The target was a DsbB-family disulfide bond formation protein from Campylobacter showae, possibly a single domain of it. Its binding site consisted of strands and adjoining loops toward the C-terminal end, and the binder was a nanobody (VHH).

Target sequence: MEFYRPALLTIRAKKQYVLTLAKDPQSTYMYMITVPNERAKNLILIKVDSKDKMLSGETIVTSGLALKDKRDLKDYYVTAGDVAGGKFLAYSKNYNTLLVIDLAEAKVVDAYAMQQIGDISGMAIKGGSIYALAHKDGKVNVVELNNPLGE

Starting nanobody: QVQLVETGGGLVQAGGSLRLSCAASGRTFSRYNMAWFRQAPGTEREFVALIRLGGRTDYADSVKGRFVISRDNDKNMAYLQMNSLKSEDTAIYYCGATTKVIAVGDIPPSQYDYWGQGTQVTVSS

A model of the two together, with the target as the first chain:
């Protein structure tokens, strides 16, 4: 008899509100973006094998050459994202920017400014579209955006 | 960081066709959503057509079925094929560009960072 059964995995995360969970539909992997403590300047890519229910990786996300400014990745404040085509598309609240993180290298390989649609709390990628859960003016809208990586 | 130059405008009879071209200078053309807007005297600039990153297109209701937007990333060109032209299509046509991820169906001019000088299209009846 199990006394604690809702948790698949327990990860210590502190303070900075950077958690999004995405399932790769083409593998058994799930991915998360976190900030592990208040002093960290980095984002962490956490990889979990849902089949084995085990932590498969915990990797510092690097900015690569795609980001020209010298912002710390923590300061982007990722609030939503999804996985498709070997990439994690992560929304930055602080800069209203969609980060493209390569899953294999844990590296930001591209970034796109976004139209201002409100506070985004959720995302889903389907083909050539991104569906975002956007909070604006006391309303919650599902907004369809173009997927910059194509279908 | 991109310069846009429209060409292909001119005088055409109603029912005729015209193809506008937007030449972009700069190294990152493939990163731009490309749009056509138009402005008749005494009016605000209005949306005509958009080809997004990823290839999705959108059209104003007034031009659907008559106009076709396309792009050639190898040549840094966007095109507007205008068929079955009407006198109300008379306007200065502007090419606009932005690298933003933008909402489907929300096409305000304020989302575009770069504009060409415009090309006049005049449709005679």
């Amino acid at each position: 008899m199990e006394f604690y059964r809702p948790a698949l995995l327990t990860i210590r995360a502190k303070k900075q509100y950077v958690l999004t969970l995405a399932k790769d539909p083409q593998s058994t992997y799930m991915y998360m973006i976190t900030v592990p403590n208040e002093r960290a300047k980095n984002l962490i890519l956490i990889k979990v094998d849902s089949k084995d229910k085990m932590l498969s990786g915990e990797t510092i996300v690097t900015s690569g050459l795609a980001l020209k400014d010298k912002r710390d990745l923590k300061d982007y404040y990722v609030t939503a994202g999804d996985v498709a085509g070997g990439k994690f598309l992560a929304y930055s609240k602080n800069y209203n920017t969609l980060l493209v993180i390569d899953l294999a290298e844990a590296k930001v390989v591209d970034a796109y400014a976004m139209q201002q649609i409100g506070d985004i709390s959720g995302m889903a990628i389907k083909g050539g579209s991104i569906y975002a859960l956007a909070h604006k003016d006391g309303k919650v809208n599902v907004v369809e955006l173009n997927n910059p990586l194509g279908e | 960081q991109v310069q846009l130059v429209e060409t292909g405008g001119g005088l055409v009879q109603a029912g005729g066709s015209l193809r506008l071209s937007c030449a972009a200078s700069g190294r990152t053309f493939s990163r731009y959503n490309m749009a056509w807007f138009r402005q008749a005297p005494g009016t605000e600039r209005e949306f005509v057509a958009l080809i997004r990153l990823g290839g999705r297109t959108d059209y104003a209701d007034s031009v659907k079925g008559r106009f076709v937007i396309s792009r050639d990333n190898d040549k840094n060109m966007a095109y507007l094929q205008m068929n079955s032209l009407k006198s109300e299509d008379t306007a200065i046509y502007y090419c606009g560009a932005t690298t933003k991820v933008i909402a489907v169906g929300d096409i305000p001019p304020s989302q575009y960072d770069y504009w060409g000088q415009g090309t006049q299209v005049t449709v005679s009846s």

Residues were numbered sequentially along each chain, not by an antibody scheme. The site centered on target segments Asp110 to Gln115 and Val143 to Gly150, which the nanobody met with its binding loops, CDR1, CDR2 and CDR3. Below, residues belong to the nanobody unless assigned to the target. However plausible, all structures and binding effects were computed, not measured. Each mutant was built on the current lead, initially the starting nanobody, and compared with it.

The first mutant changed Arg56 to Gln in CDR2, where the arginine formed a salt bridge with target Glu144. Predicted binding was weaker, and the change was dropped. Gln56 only grazed target Gly128, suggesting that a positive charge was useful near the glutamate.

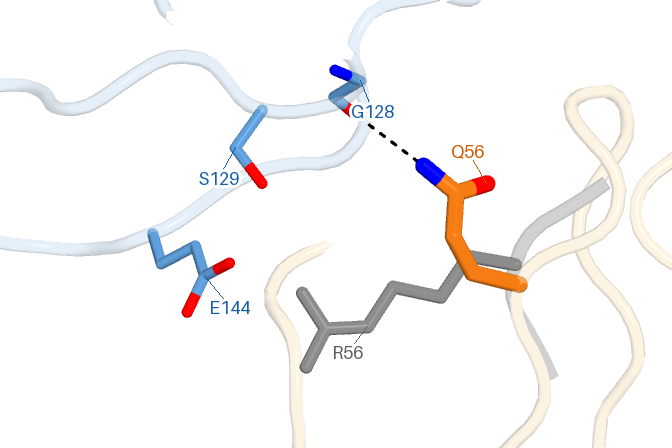
Arg56 (gray) to Gln (orange), with target Gly128, Ser129 and Glu144 in blue. These views use one predicted model apiece and draw its polar contacts as dashes; the discussion ignores those that don't recur across predictions.

In CDR1, Arg31 was changed to Ser. The arginine formed a salt bridge with target Asp110, hydrogen-bonded to the backbone of target Ala111 and lay against target Tyr112. The change was predicted to be strongly deleterious, and the mutant could not be placed reliably on the target. Serine, short and uncharged, presumably could not take over this anchoring role.

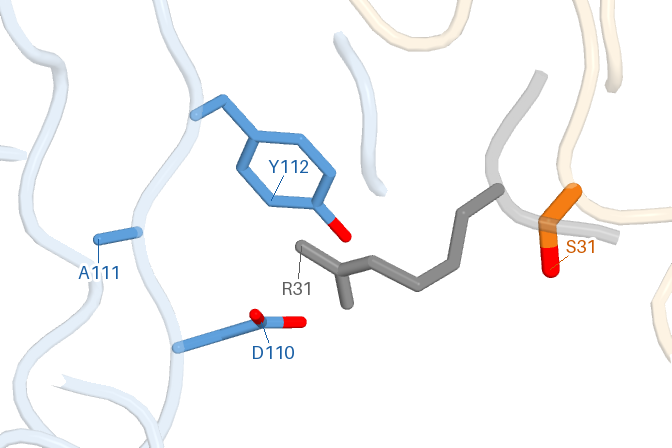
Arg31 to Ser, beside target Asp110, Ala111 and Tyr112.

Arg52 to Thr in CDR2 was paired with Pro108 to Glu in CDR3. Arg52 rested against target Asn146, while Pro108 had no consistent target partner. The pair was computed to be favorable, and this mutant became the current lead. Thr52 still touched target Asn146, Val101 ceased to, and Glu108 made no lasting contact. These contacts did not explain the gain, and neither change was tested alone.

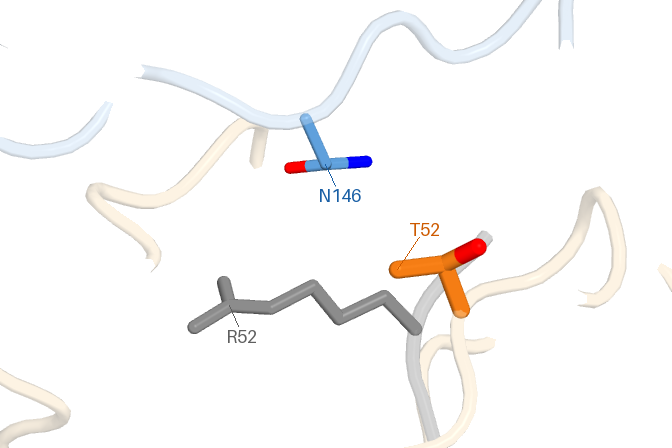
Arg52 to Thr, next to target Asn146.

The next mutant combined Arg31 to Leu with Gly105 to Ser in CDR3. Arg31 engaged target Asp110 and Tyr112, whereas Gly105 had no regular contact. Computed binding went down sharply, and neither change was kept. Leu31 had no stable hold on the target, and Ser105 merely brushed target Val143 and Glu144. Loss of the salt bridge was the likelier cause, given the result with Ser31, although Ser105 may have contributed.

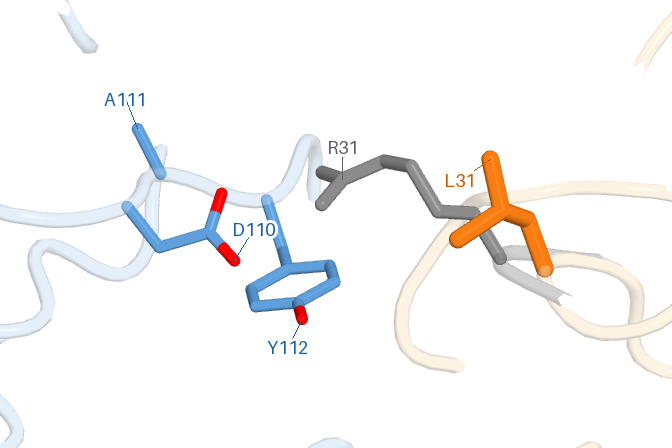
Arg31 to Leu, with target Asp110, Ala111 and Tyr112.

Ile102 in CDR3, whose backbone hydrogen-bonded to both the backbone and side chain of target Asn146, was changed to Pro. This was predicted to destabilize the complex severely, and no dependable binding arrangement emerged. Proline lacks an amide hydrogen and restricts backbone geometry, so it probably disrupted pairing with the target strand.

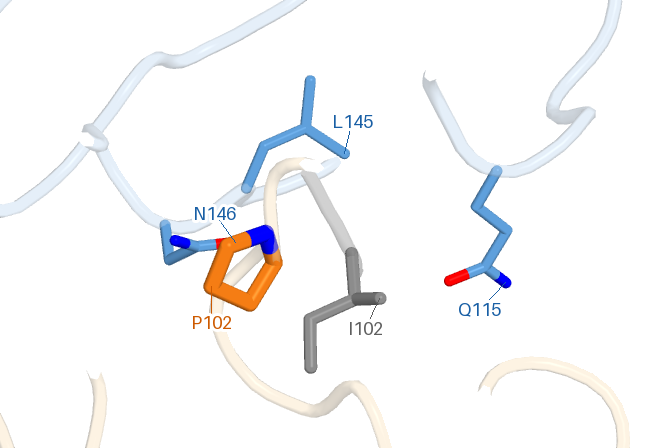
Ile102 to Pro, overlaid on the earlier design's pose, with target Gln115, Leu145 and Asn146.

Arg31 to Glu was tested with Ala103 to Pro in CDR3. Arg31 contacted target Asp110 and Tyr112, and the Ala103 backbone hydrogen-bonded to target Gln115. Predicted binding was much weaker, and the mutant's position on the target was uncertain. Glu31 would be expected to repel the aspartate, and proline could have distorted CDR3, but their effects could not be separated.

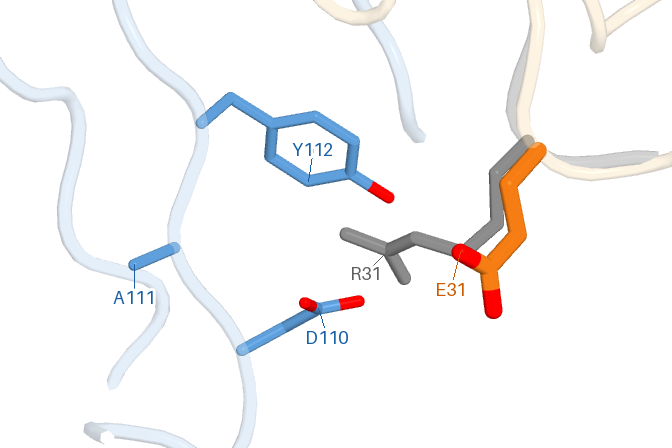
Arg31 to Glu, superimposed on the earlier design's pose, near target Asp110, Ala111 and Tyr112.

Leu53 in CDR2, which lay against target Pro148, was changed to Asn. The change was predicted to be beneficial and was carried forward. Asn53 hydrogen-bonded to target Asn146 and to the backbone of target Asn147 and Pro148. An amide probably suited the exposed polar groups of this loop better than a hydrocarbon did. Elsewhere, Asn33 gained a hydrogen bond to target Asn146, Val101 reached target Leu98, and the Asp106 backbone bonded to target Gln115. Contacts of Arg31 with target Tyr112 and of Arg56 with target Ser129 were lost.

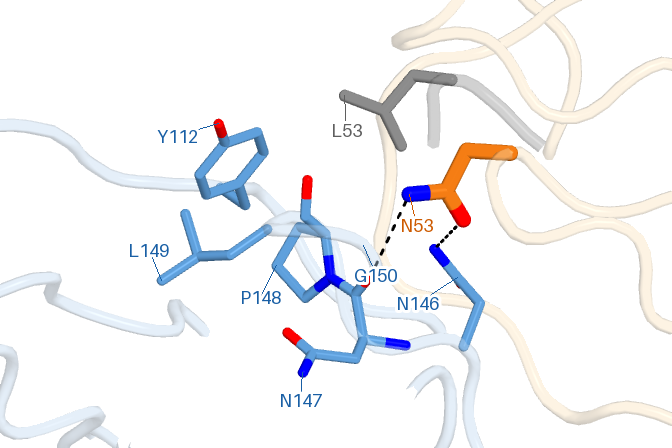
Leu53 to Asn, alongside target Tyr112 and Asn146 through Gly150.

Gly54 to Tyr in CDR2 was combined with Ala103 to Val. Gly54 had only marginal contact with target Glu151, and Ala103 bonded through its backbone to target Gln115. The combination was computed to be unfavorable and was set aside. Tyr54 lay against target Gly128 and Gly150, while Val103 kept the backbone bond and touched target Gln115, Val143 and Leu145. Asp106 lost its backbone bond to target Gln115. The added bulk may have strained the loops despite making more contact.

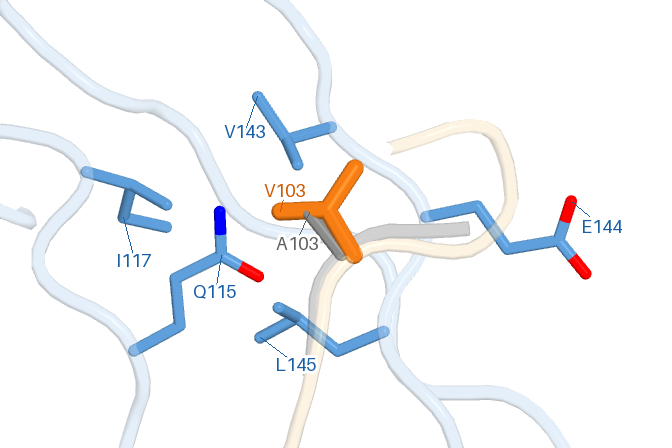
Ala103 to Val, among target Gln115, Val143 and Leu145.

Gly54, at the fringe of target Glu151, was then changed to Asn alone. The effect was predicted to be neutral, so glycine remained. Asn54 hydrogen-bonded to the backbone of target Gly128 and Asn147 and touched target Gly128 and Gly150. These bonds perhaps only repaid the cost of stripping water from the amide.

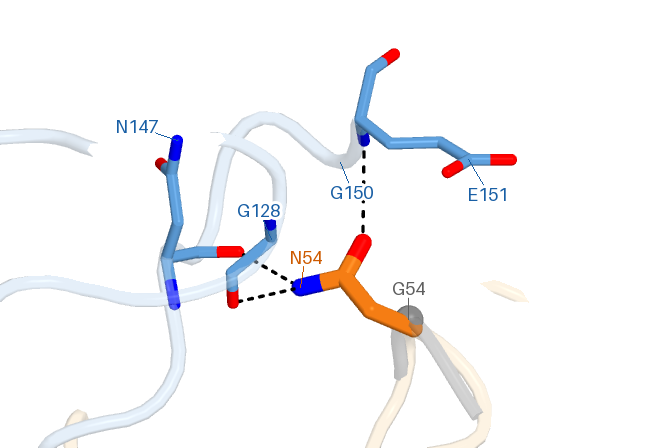
Gly54 to Asn, with target Gly128, Asn147, Gly150 and Glu151.

Val104 in CDR3 was changed to Asn. The valine rested against target Glu144 and paired with its backbone. Computed binding went down steeply. Asn104 preserved both interactions and added a hydrogen bond to the glutamate, while Arg31 and Lys100 gained some packing. However, Asn33 and Asn53 lost their bonds to target Asn146, and Asn53 also lost its bond to target Asn147. The nonpolar, branched valine may have held the strand in a shape that supported this neighboring network.

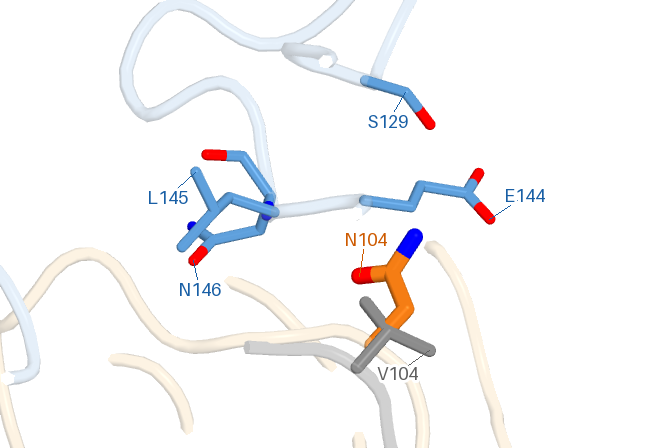
Val104 to Asn, near target Ser129, Glu144, Leu145 and Asn146.

Another CDR3 mutant carried Ala103 to Ser and Asp106 to Glu. Both original residues hydrogen-bonded to target Gln115 through their backbones, and Asp106 also did so through its side chain. Predicted binding was essentially unchanged, and the current lead was retained. The backbone bonds survived but the side-chain bond did not, suggesting that it was dispensable and that a small serine could be accommodated.

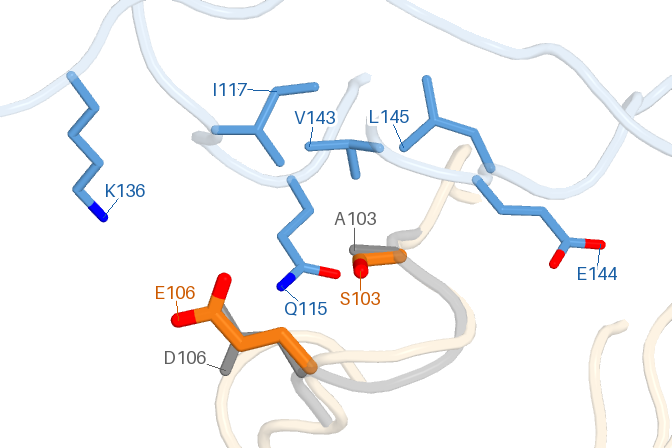
Ala103 to Ser and Asp106 to Glu, with target residues including Gln115, Lys136 and Val143.

Ala103, with its backbone bond to target Gln115, was next changed to Gly. This was predicted to be deleterious. Gly103 kept that bond, but the Asp106 backbone lost its own to the same glutamine. Removing the methyl group probably made the loop more flexible and more costly to order on the target.

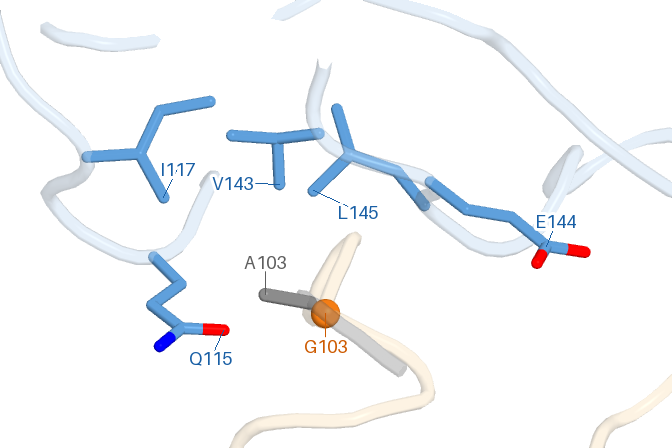
Ala103 to Gly, facing target Gln115, Ile117, Val143 and Leu145.

Gly105 to Lys and Gln111 to Glu were introduced together in CDR3. Gly105 lacked a persistent partner, and Gln111 lay against target Gln115. The changes were predicted to stabilize the complex, and both entered the current lead. Lys105 formed no regular contact, and Glu111 stayed against the glutamine. Val104 gained contact with target Leu145, while Asp106 lost its hydrogen bonds to target Gln115. Altered loop shape or electrostatics might have been responsible, but the contacts offered no clear explanation and neither change was isolated.

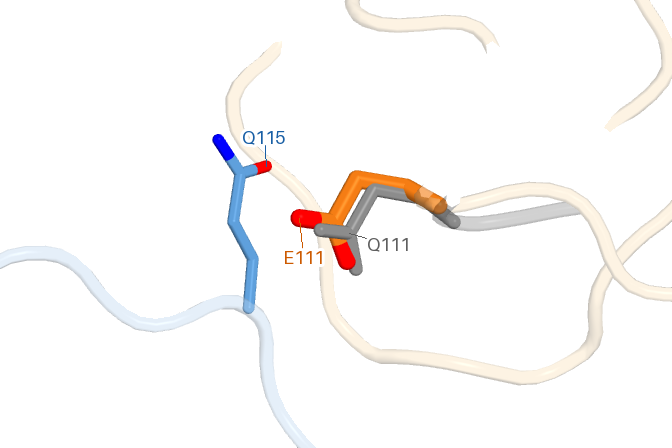
Gln111 to Glu, beside target Gln115.

Arg31 to Tyr was accompanied by Ala103 to Trp. In the current lead, Arg31 formed its salt bridge with target Asp110 and a hydrogen bond to target Tyr112, and the Ala103 backbone bonded to target Gln115. The mutant was computed to be highly unfavorable, with no trustworthy model of the complex. Tyrosine removed the positive charge and tryptophan may have been too large for its space, so either could have caused the loss.

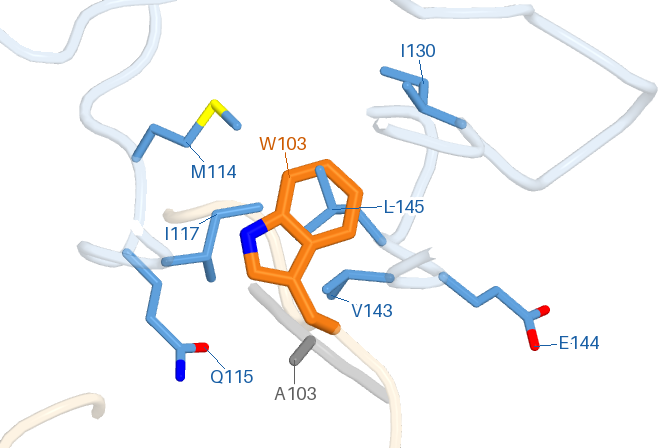
Ala103 to Trp, placed on the earlier design's pose, amid target Met114, Gln115, Ile117, Ile130, Val143 and Leu145.

A further mutant changed Thr52 to His and Ala103 to Arg, replacing residues that contacted target Asn146 and Gln115, respectively. Computed binding went down, and the pair was discarded. Both contacts persisted, and Arg103 also lay along target Gln115, Ile117 and Val143. Asn53 settled against target Pro148 but lost its hydrogen bonds to target Asn146 and Asn147. Either larger side chain could have disturbed the CDR2 network.

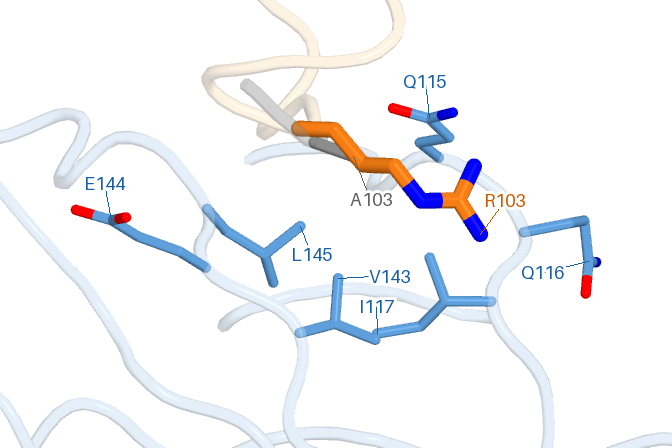
Ala103 to Arg, with target residues including Gln115, Ile117 and Val143.

Arg56 to Lys was combined with Val101 to Ile in CDR3. Arg56 formed the salt bridge with target Glu144. Val101 sat among target Leu98, Tyr112, Met114, Leu145 and Pro148, pairing its backbone with target Ala113 and Gln115. The combination was predicted to be neutral and was not adopted. Ile101 reproduced the valine's contacts, while Lys56 touched target Gly128 and Ser129 without forming the salt bridge. Set beside the Gln56 result, this suggested that positive charge mattered more than that particular ion pair.

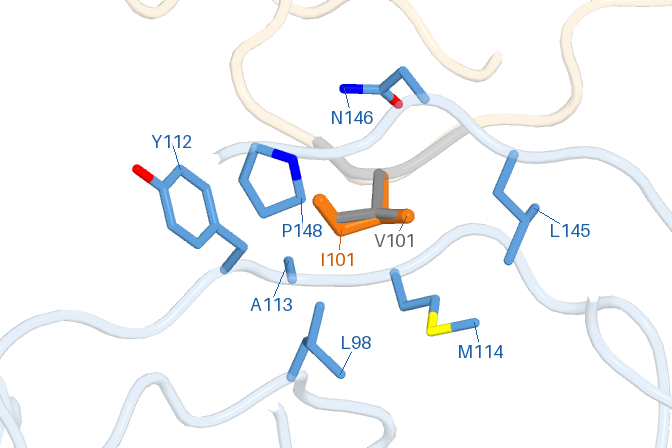
Val101 to Ile in the double mutant, surrounded by target Leu98, Tyr112, Met114, Leu145 and Pro148.

Val101 to Ile was also examined alone, in the same hydrophobic pocket. Computed binding stayed about level, and valine was kept. Ile101 again made the same side-chain and backbone contacts, so the pocket appeared to accept an extra carbon without benefiting from it. The result also implied that Lys56 had been roughly neutral.

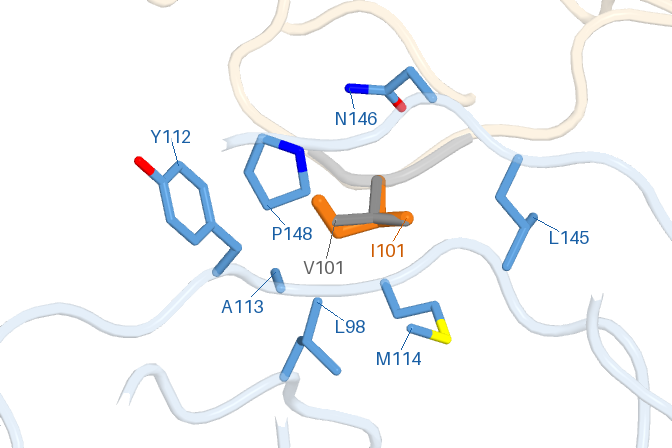
Val101 to Ile alone, with target Leu98, Tyr112, Met114, Leu145 and Pro148.

The best design overall carried Arg52 to Thr, Leu53 to Asn, Gly105 to Lys, Pro108 to Glu and Gln111 to Glu. Its predicted binding was much stronger than that of the starting nanobody, and its interface was modelled with confidence.

Final nanobody: QVQLVETGGGLVQAGGSLRLSCAASGRTFSRYNMAWFRQAPGTEREFVALITNGGRTDYADSVKGRFVISRDNDKNMAYLQMNSLKSEDTAIYYCGATTKVIAVKDIEPSEYDYWGQGTQVTVSS

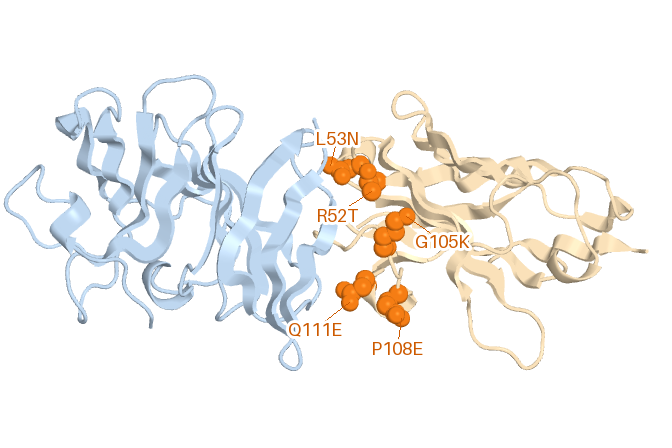
The whole final complex, with the target in pale blue, the nanobody in pale orange and side chains that differ from the start as orange spheres.

Overall, the predictions favored a CDR3 whose backbone, at positions 101, 102 and 104, paired with target Ala113, Gln115, Glu144 and Asn146. They favored Val or Ile at 101 for the hydrophobic pocket, a small side chain such as Ala or possibly Ser at 103, and Val over Asn at 104. Around this core, they favored Arg31 against target Asp110, a positive residue at 56 near target Glu144, and Asn53 bonding to target Asn146 through Pro148. Thr52 with Glu108, and Lys105 with Glu111, were supported only as pairs.

The predictions argued against replacing Arg31, or placing proline at 102 or glycine at 103. Bulky residues at 103 also appeared unsuitable, although they were tested only alongside other changes. Extra contacts did not by themselves improve predicted binding, particularly when the hydrogen bonds around target Asn146 were lost in exchange.